Q: The target is a bacterial ester cyclase: MAQADLLTIYRDYLRCLNARRWDELSRFVSDEVVHNGVRLRLSGYRAMLESDTDATPDLQFVPEILIADDRVVSCRLFFRCTPQRAFLGFEPTGGQVSFAEHAFYRFEDGRIAEVWSVIDKEAVREQISDQR

The starting antibody Fv, numbered sequentially along each chain, is: VH: QVQLVQSGAEVKKPGASVKVSCKASGYKFTRNDINWVRQATGQGLEWMGWMIPHNGETGYAQKFQGRVTMTRNTSISTAYMELSSLRSEDTAVYYCARGLGYDPKKKQIQSAVWGQGTTVTVSS VL: QSVLTQPPSVSAAPGQKVTISCSGSSSIIDLNPVYWYQQLPGTAPKLLIYSNKLRPSGIPDRFSGSKSGTSATLGITGLQTGDEADYYCGTNDPSENPGLVFGGGTKLTVL

This is the structural model for those sequences.
């Protein structure tokens, strides 16, 4: 059914991200993708993901909550990773950080067309501060 | 050289409690979670819980809920695991373990580090 | 009872290649990072592989990790007698038991 189809597609998208198969990203993301009100295009969206995952090579996109209707997937993703470079605006300490992302993905023709995302940067800030 | 040094072996009677310490050195203690894992003789690894040194938050495996308490004293870089209402089945080697870190000088991922283990024997 | 299934034992001759499998449900292993640990006799476990396929410093590249669907695999090439050990897979379990879960372990014998 349409809801089940979008959740299947979204899980495949996460597998693609976790495998760093950036050449396959066009299967899941529209060339005209908008992220938090910014028209990134596929190339910009890929660059954002590459930057984040390069800074934290052990980062994995792990879904804790996934809900969908026939057009939108909403999620809570949880991350535990060890930043090696500046990440989310914070210089690394060498320590581990854990934080959530909550997002909504609007799909068109089986591809992500628009993303609204909030990352819990305050959790990262508190952890980094305590690690200094 | 990251190191976790655990307290010595314990012999306990059923119904007693044991508190194992795990002293960290070679890194800032608040940078990484501490996990506690046990292993009975001839058996596999069994995860007991994690503790986050920076705020003291814990998560316990369901099997140990109500019997385990994991704490820390950040001023001496030491984690603790206390297991109460001991039974003979609790006879095991108890390990503390730190997760991955990053060494900015060497630009390398530091491996997870395990303590040497603490043997706890529960016998009447 | 482990949610991760490993064969109880494997064996191979020195210089050979061996693989050790780790199977679980799609909700556990597919999207959660997989770790591999080596436990030499009488010692604490040692991390070999994290995040499915990455090696911490000091782990030689003859140890490799991979993951496909609900199965993860540790590969060891150029087997040495010192590789004789118990090997455990682990992953995060976000369900009712948050934190690390281990497979039952695989004893590797080098003949």
């Amino acid at each position: 059914m349409a809801q089940a189809d979008l959740l299947t597609i979204y899980r495949d998208y996460l597998r693609c991200l976790n495998a760093r198969r950036w050449d396959e990203l066009s299967r899941f993301v529209s060339d005209e993708v908008v992220h938090n009100g910014v028209r990134l295009r596929l190339s910009g969206y890929r660059a954002m993901l590459e930057s984040d995952t390069d800074a934290t090579p052990d980062l994995q996109f792990v879904p804790e909550i996934l809900i969908a209707d026939d057009r939108v997937v909403s999620c809570r993703l949880f991350f535990r990773c060890t930043p090696q470079r500046a990440f989310l605006g914070f210089e690394p300490t060498g320590g581990q950080v854990s934080f959530a992302e909550h997002a909504f993905y609007r799909f068109e023709d089986g591809r992500i067309a628009e993303v609204w995302s909030v990352i819990d940067k305050e959790a990262v800030r508190e952890q980094i501060s305590d690690q200094r | 050289q990251v190191q976790l040094v655990q307290s010595g072996a314990e012999v306990k009677k059923p119904g007693a409690s044991v508190k194992v310490s795990c002293k960290a050195s070679g890194y800032k203690f608040t940078r990484n979670d501490i996990n506690w894992v046990r292993q009975a003789t001839g058996q596999g690894l069994e995860w007991m819980g994690w503790m986050i040194p920076h705020n003291g938050e814990t998560g316990y495996a369901q099997k140990f809920q109500g019997r385990v308490t994991m704490t820390r004293n950040t001023s001496i870089s030491t984690a603790y695991m206390e297991l109460s209402s001991l039974r003979s089945e609790d006879t095991a080697v108890y390990y503390c373990a730190r997760g991955l870190g990053y060494d900015p000088k060497k630009k390398q991922i530091q491996s997870a580090v395990w303590g040497q283990g603490t043997t706890v024997t529960v016998s009447s | 009872q482990s949610v991760l299934t490993q064969p109880p034992s494997v064996s191979a001759a020195p210089g050979q290649k061996v693989t050790i499998s780790c199977s679980g449900s799609s909700s556990i292993i597919d999207l959660n990072p997989v770790y591999w640990y080596q436990q030499l006799p009488g010692t604490a476990p040692k991390l070999l592989i994290y995040s499915n396929k990455l090696r911490p410093s000091g782990i030689p590249d003859r140890f490799s990790g991979s993951k496909s669907g609900t199965s993860a695999t540790l590969g060891i090439t150029g087997l040495q007698t010192g590789d004789e050990a118990d090997y455990y897979c682990g992953t995060n379990d976000p369900s009712e038991n948050p934190g690390l879960v281990f497979g039952g372990g695989t004893k590797l014998t080098v003949l």

A: All structures and outcomes here are computed predictions, untested by experiment.

Q: What happens with heavy-chain R to I at position 31 and H to I at position 54?

A: R31, in CDR-H1, hydrogen-bonds to the target backbone at T93, Q96 and Q131, while H54, in CDR-H2, rests against target Q127 and D130. Predicted binding is reduced. No reliable pose emerges. Losing polar side chains may hurt, but neither substitution can be blamed alone.

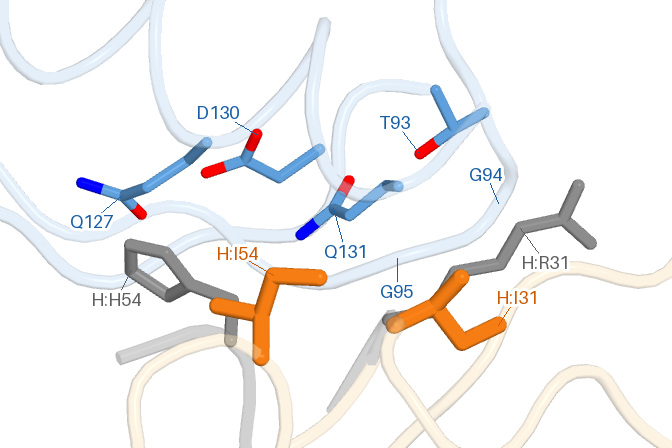
Heavy-chain R to I at position 31 and H to I at position 54 (old gray, new orange), with target T93, G95, Q127, D130 and Q131 in blue. Dashes in these pictures mark polar contacts in a single prediction; the text goes by what most predictions agree on, which may be fewer bonds.

Q: And heavy-chain T to D at position 30?

A: T30 touches target D130 and hydrogen-bonds to its backbone. The substitution is predicted to weaken binding greatly. The mutant's placement is uncertain, but aspartate would lack the hydroxyl donor and could repel D130.

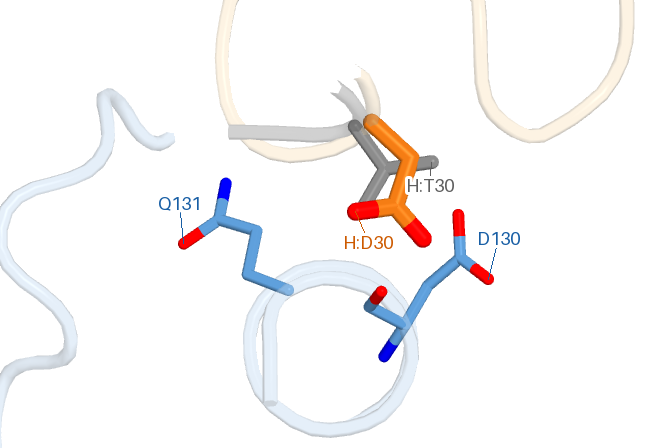
Heavy-chain T to D at position 30, overlaid on the incumbent's pose, with target D130 and Q131.

Q: What about heavy-chain Y to T at position 102?

A: Y102, in CDR-H3, lies against target Q84 and G94, sharing a backbone hydrogen bond with G94. This mutant comes out behind in the prediction. Its contacts are unresolved, though threonine probably covers less of these loops than a ring does.

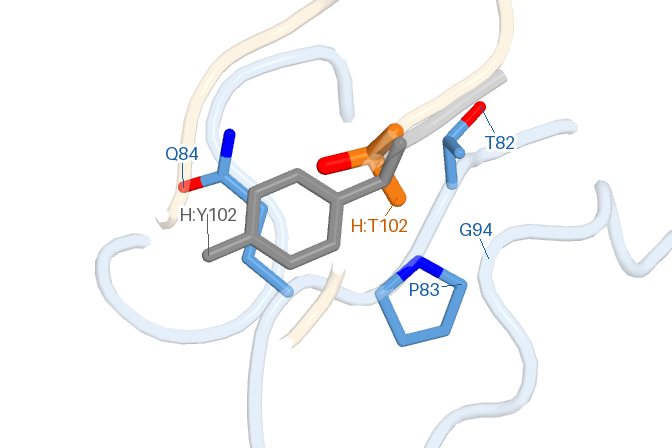
Heavy-chain Y to T at position 102, with target Q84 and G94.

Q: And light-chain L to I at position 54?

A: L54, in CDR-L2, sits against target loop residues P57 and D58. Predicted binding is sharply reduced. Without a dependable pose, one can only suspect that branching nearer the backbone fits poorly here.

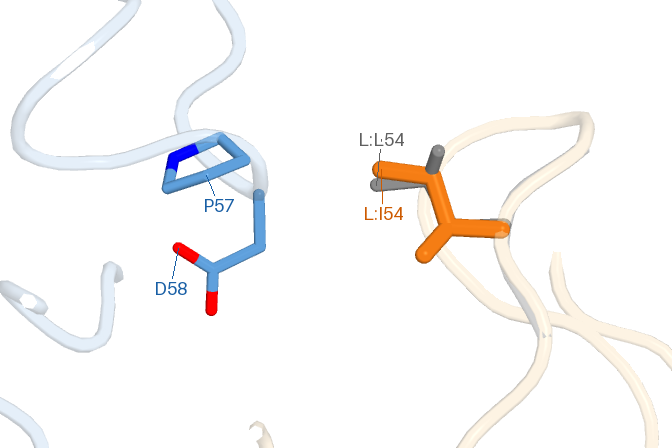
Light-chain L to I at position 54, with target P57 and D58.

Q: How does heavy-chain Y to V at position 102 fare?

A: It removes the ring lying on target Q84 and G94 and is predicted to impair binding. No clear pose results. Since valine fares like threonine, a small side chain seems insufficient whether polar or hydrophobic.

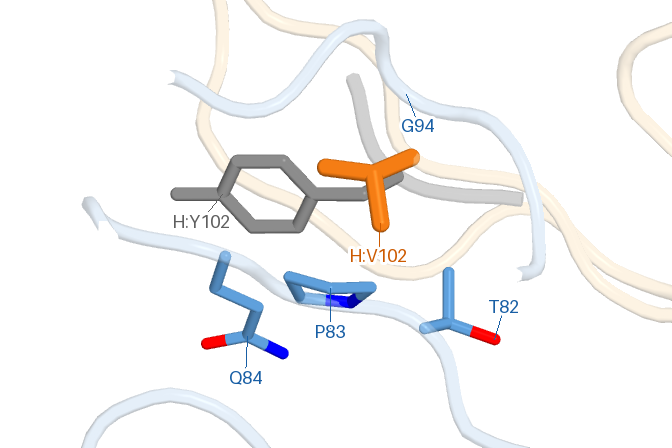
Heavy-chain Y to V at position 102, with target Q84 and G94.

Q: And light-chain D to V at position 30?

A: D30, in CDR-L1, forms a salt bridge with R15 on a target helix. The mutant comes out far behind in the prediction. It cannot be placed reliably, plausibly because valine offers the arginine no countercharge.

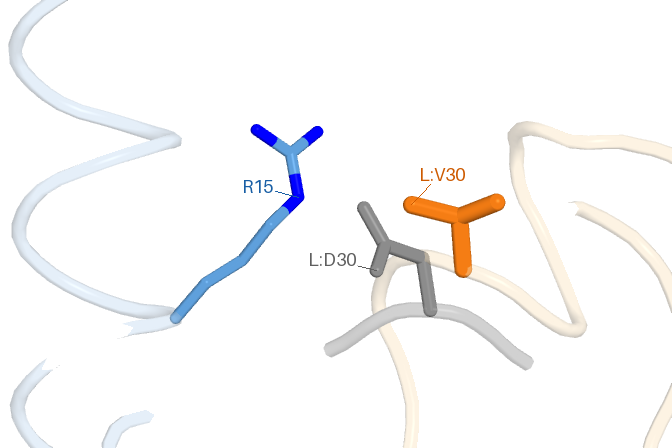
Light-chain D to V at position 30, overlaid on the incumbent's pose, with target R15.

Q: What about light-chain P to K at position 98?

A: P98, in CDR-L3, has no consistent contact with the target. Predicted binding is greatly improved, and this mutant becomes the incumbent. K98 forms a salt bridge with target E64, leans on F78 and hydrogen-bonds through its backbone to R80. Lysine's reach and charge likely suit this patch, and removing proline may also free the backbone.

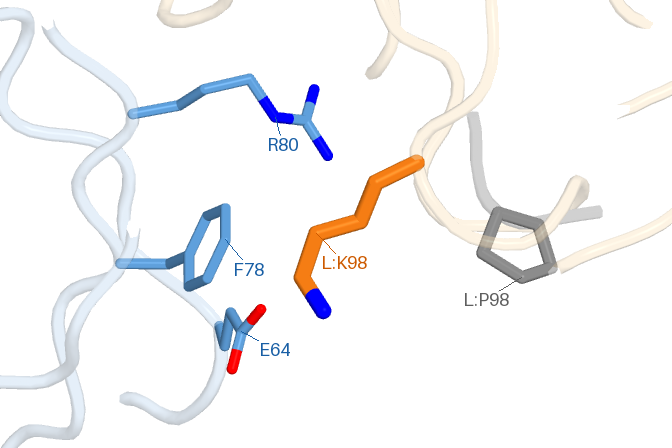
Light-chain P to K at position 98, with target E64, F78 and R80.

Q: And heavy-chain H to Y at position 54 with light-chain L to K at position 54?

A: In the incumbent, the histidine hydrogen-bonds to target D130 and the leucine touches P57. The pair is predicted to impair binding severely. The pose is uncertain. Tyrosine could be too bulky, or lysine too polar beside proline, but their effects cannot be separated.

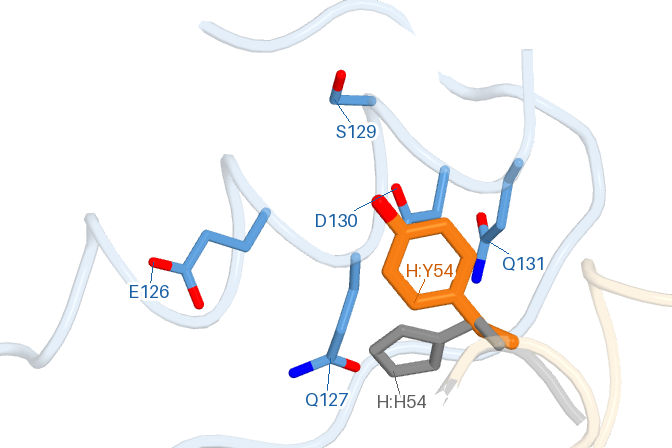
Heavy-chain H to Y at position 54, overlaid on the incumbent's pose, with target E126, Q127 and D130.

Q: What does heavy-chain Y to R at position 102 do?

A: Y102 still lies on target Q84 and G94. With arginine, predicted binding is much reduced. Yet R102 keeps the G94 backbone bond and Q84 contact, adding a hydrogen bond to Q84's backbone, while heavy-chain I109 gains contact with target T82. These contacts do not explain the loss.

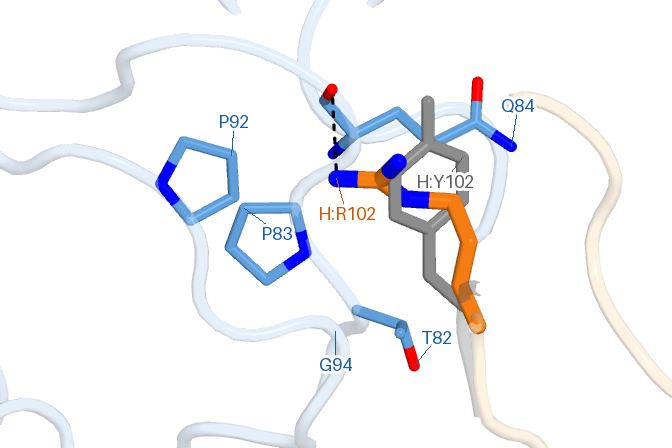
Heavy-chain Y to R at position 102, with target T82, Q84 and G94.

Q: And light-chain N to D at position 92?

A: N92, in CDR-L3, only grazes target R80. The substitution is predicted to weaken binding markedly. An acid near arginine might seem attractive, and there is no trustworthy pose to explain the result.

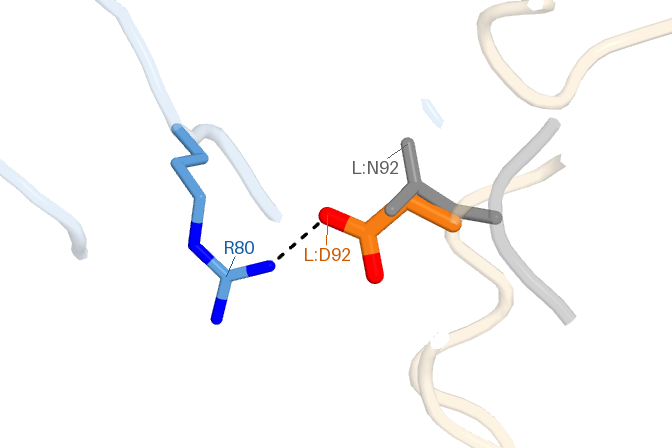
Light-chain N to D at position 92, with target R80.

Q: How about heavy-chain R to Y at position 31?

A: R31 touches target G95 and hydrogen-bonds with T93, Q96 and Q131. The mutant comes out far behind in the prediction. Its contacts are unclear, but tyrosine, like isoleucine, probably cannot reproduce arginine's bonds to two separate stretches of target backbone.

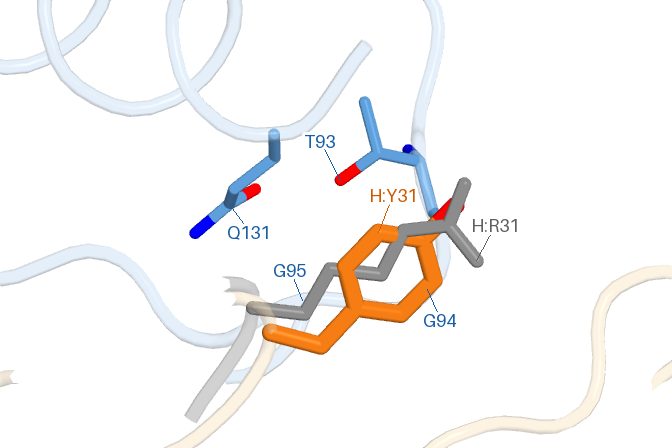
Heavy-chain R to Y at position 31, with target T93, G95 and Q131.

Q: And light-chain L to T at position 54?

A: L54 rests on target P57. Predicted binding is reduced. T54 makes no lasting contact, and light-chain S51 loses target D58 and Q60. Elsewhere, heavy-chain Y102 gains a hydrogen bond to target Q84 and light-chain L31 meets target R11, apparently without compensating. Given the isoleucine result, leucine's shape seems to matter.

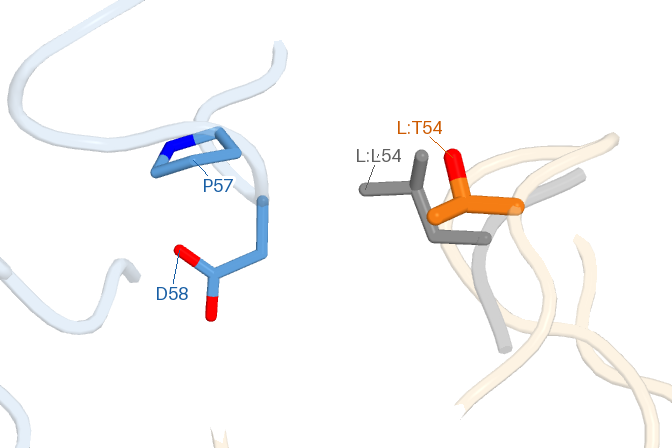
Light-chain L to T at position 54, with target P57 and D58.

Q: What about light-chain P to H at position 33 with K to S at position 98?

A: P33, in CDR-L1, touches target Q60, while K98 engages E64, F78 and R80. Together the substitutions are predicted to weaken binding. H33 hydrogen-bonds to target N18 and Q60, but S98 merely brushes V62, E64 and R80. Heavy-chain D33 and W50 pick up target R80, while light-chain S51 and L54 lose their contacts. Losing the E64 salt bridge is a plausible cause, though H33 may contribute.

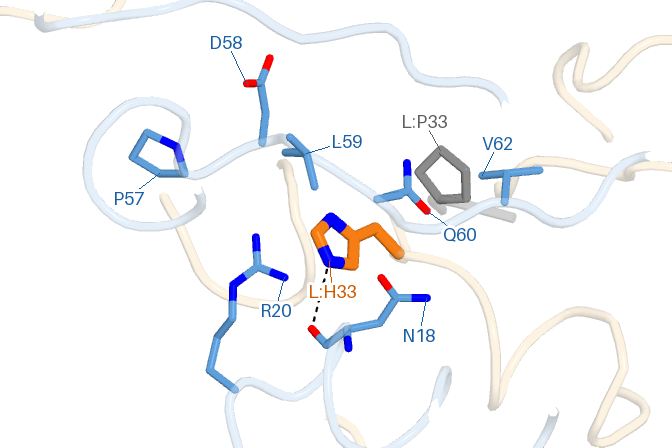
Light-chain P to H at position 33, with target N18 and Q60.

Q: And heavy-chain K to R at position 28 with light-chain S to D at position 51?

A: K28 lies along target Q131 and R132, hydrogen-bonding to the latter's backbone. S51 touches target D58 and hydrogen-bonds to Q60. Predicted binding is greatly reduced, with no reliable pose. The new aspartate might repel D58, but the arginine could also be responsible.

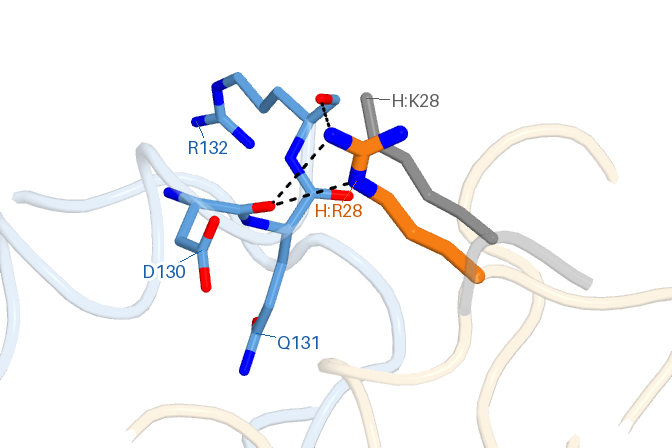
Heavy-chain K to R at position 28, with target D130, Q131 and R132.

Q: How about heavy-chain Y to F at position 102 with I to M at position 109?

A: Both CDR-H3 residues touch target Q84, and Y102 also meets G94. The mutant comes out ahead in the prediction and becomes the incumbent. F102 preserves tyrosine's contacts and M109 spans target T82 and Q84, although light-chain S51 loses target D58 and Q60. The hydroxyl appears dispensable and flexible methionine may fit better, but neither substitution earns the credit alone.

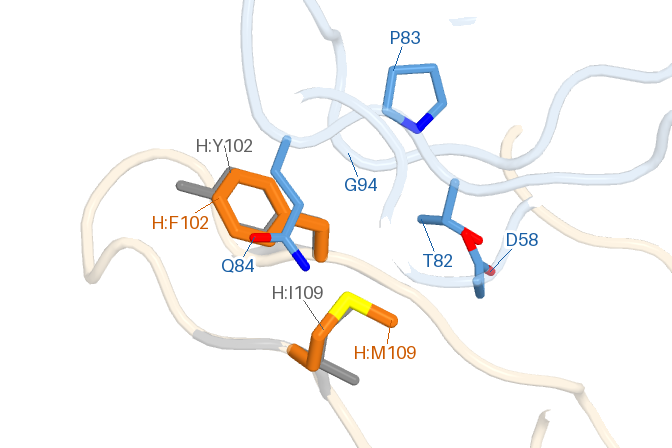
Heavy-chain Y to F at position 102 and I to M at position 109, with target T82, Q84 and G94.

Q: And heavy-chain P to L at position 104?

A: P104, in CDR-H3, makes no persistent target contact. Leucine is predicted to strengthen binding and is kept. L104 settles against target P92 and T93, probably adding nonpolar contact beyond proline's reach. Meanwhile, heavy-chain H54 gains target Q127, and heavy-chain M109 loses Q84.

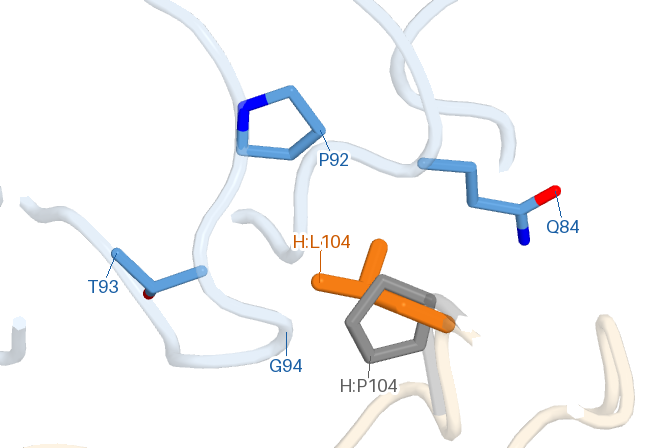
Heavy-chain P to L at position 104, with target P92 and T93.

Q: Which design is best overall?

A: The one combining light-chain K98 with heavy-chain F102, L104 and M109 comes out far ahead of the start in the prediction: VH: QVQLVQSGAEVKKPGASVKVSCKASGYKFTRNDINWVRQATGQGLEWMGWMIPHNGETGYAQKFQGRVTMTRNTSISTAYMELSSLRSEDTAVYYCARGLGFDLKKKQMQSAVWGQGTTVTVSS VL: QSVLTQPPSVSAAPGQKVTISCSGSSSIIDLNPVYWYQQLPGTAPKLLIYSNKLRPSGIPDRFSGSKSGTSATLGITGLQTGDEADYYCGTNDPSENKGLVFGGGTKLTVL

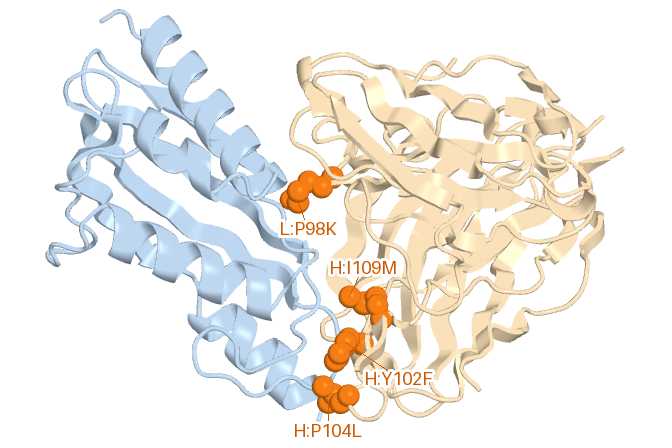
The final complex, with the target pale blue, the binder pale orange and substituted side chains as orange spheres.

Q: What does this target want from a binder?

A: In the light chain, the predictions favor complementary charges, with D30 facing target R15 and K98 facing E64, plus leucine at position 54 against target P57. In the heavy chain, they favor an aromatic ring at 102 over target Q84 and G94, leucine at 104 against P92 and T93, and possibly methionine at 109. Heavy-chain T30 and R31 supply hydrogen bonds to the target backbone at D130 and Q131.

The predictions disfavor replacing those donors, removing either salt bridge, or putting small or positive side chains at heavy-chain 102. In the light chain, they also disfavor beta-branched residues at 54 and aspartate at 92.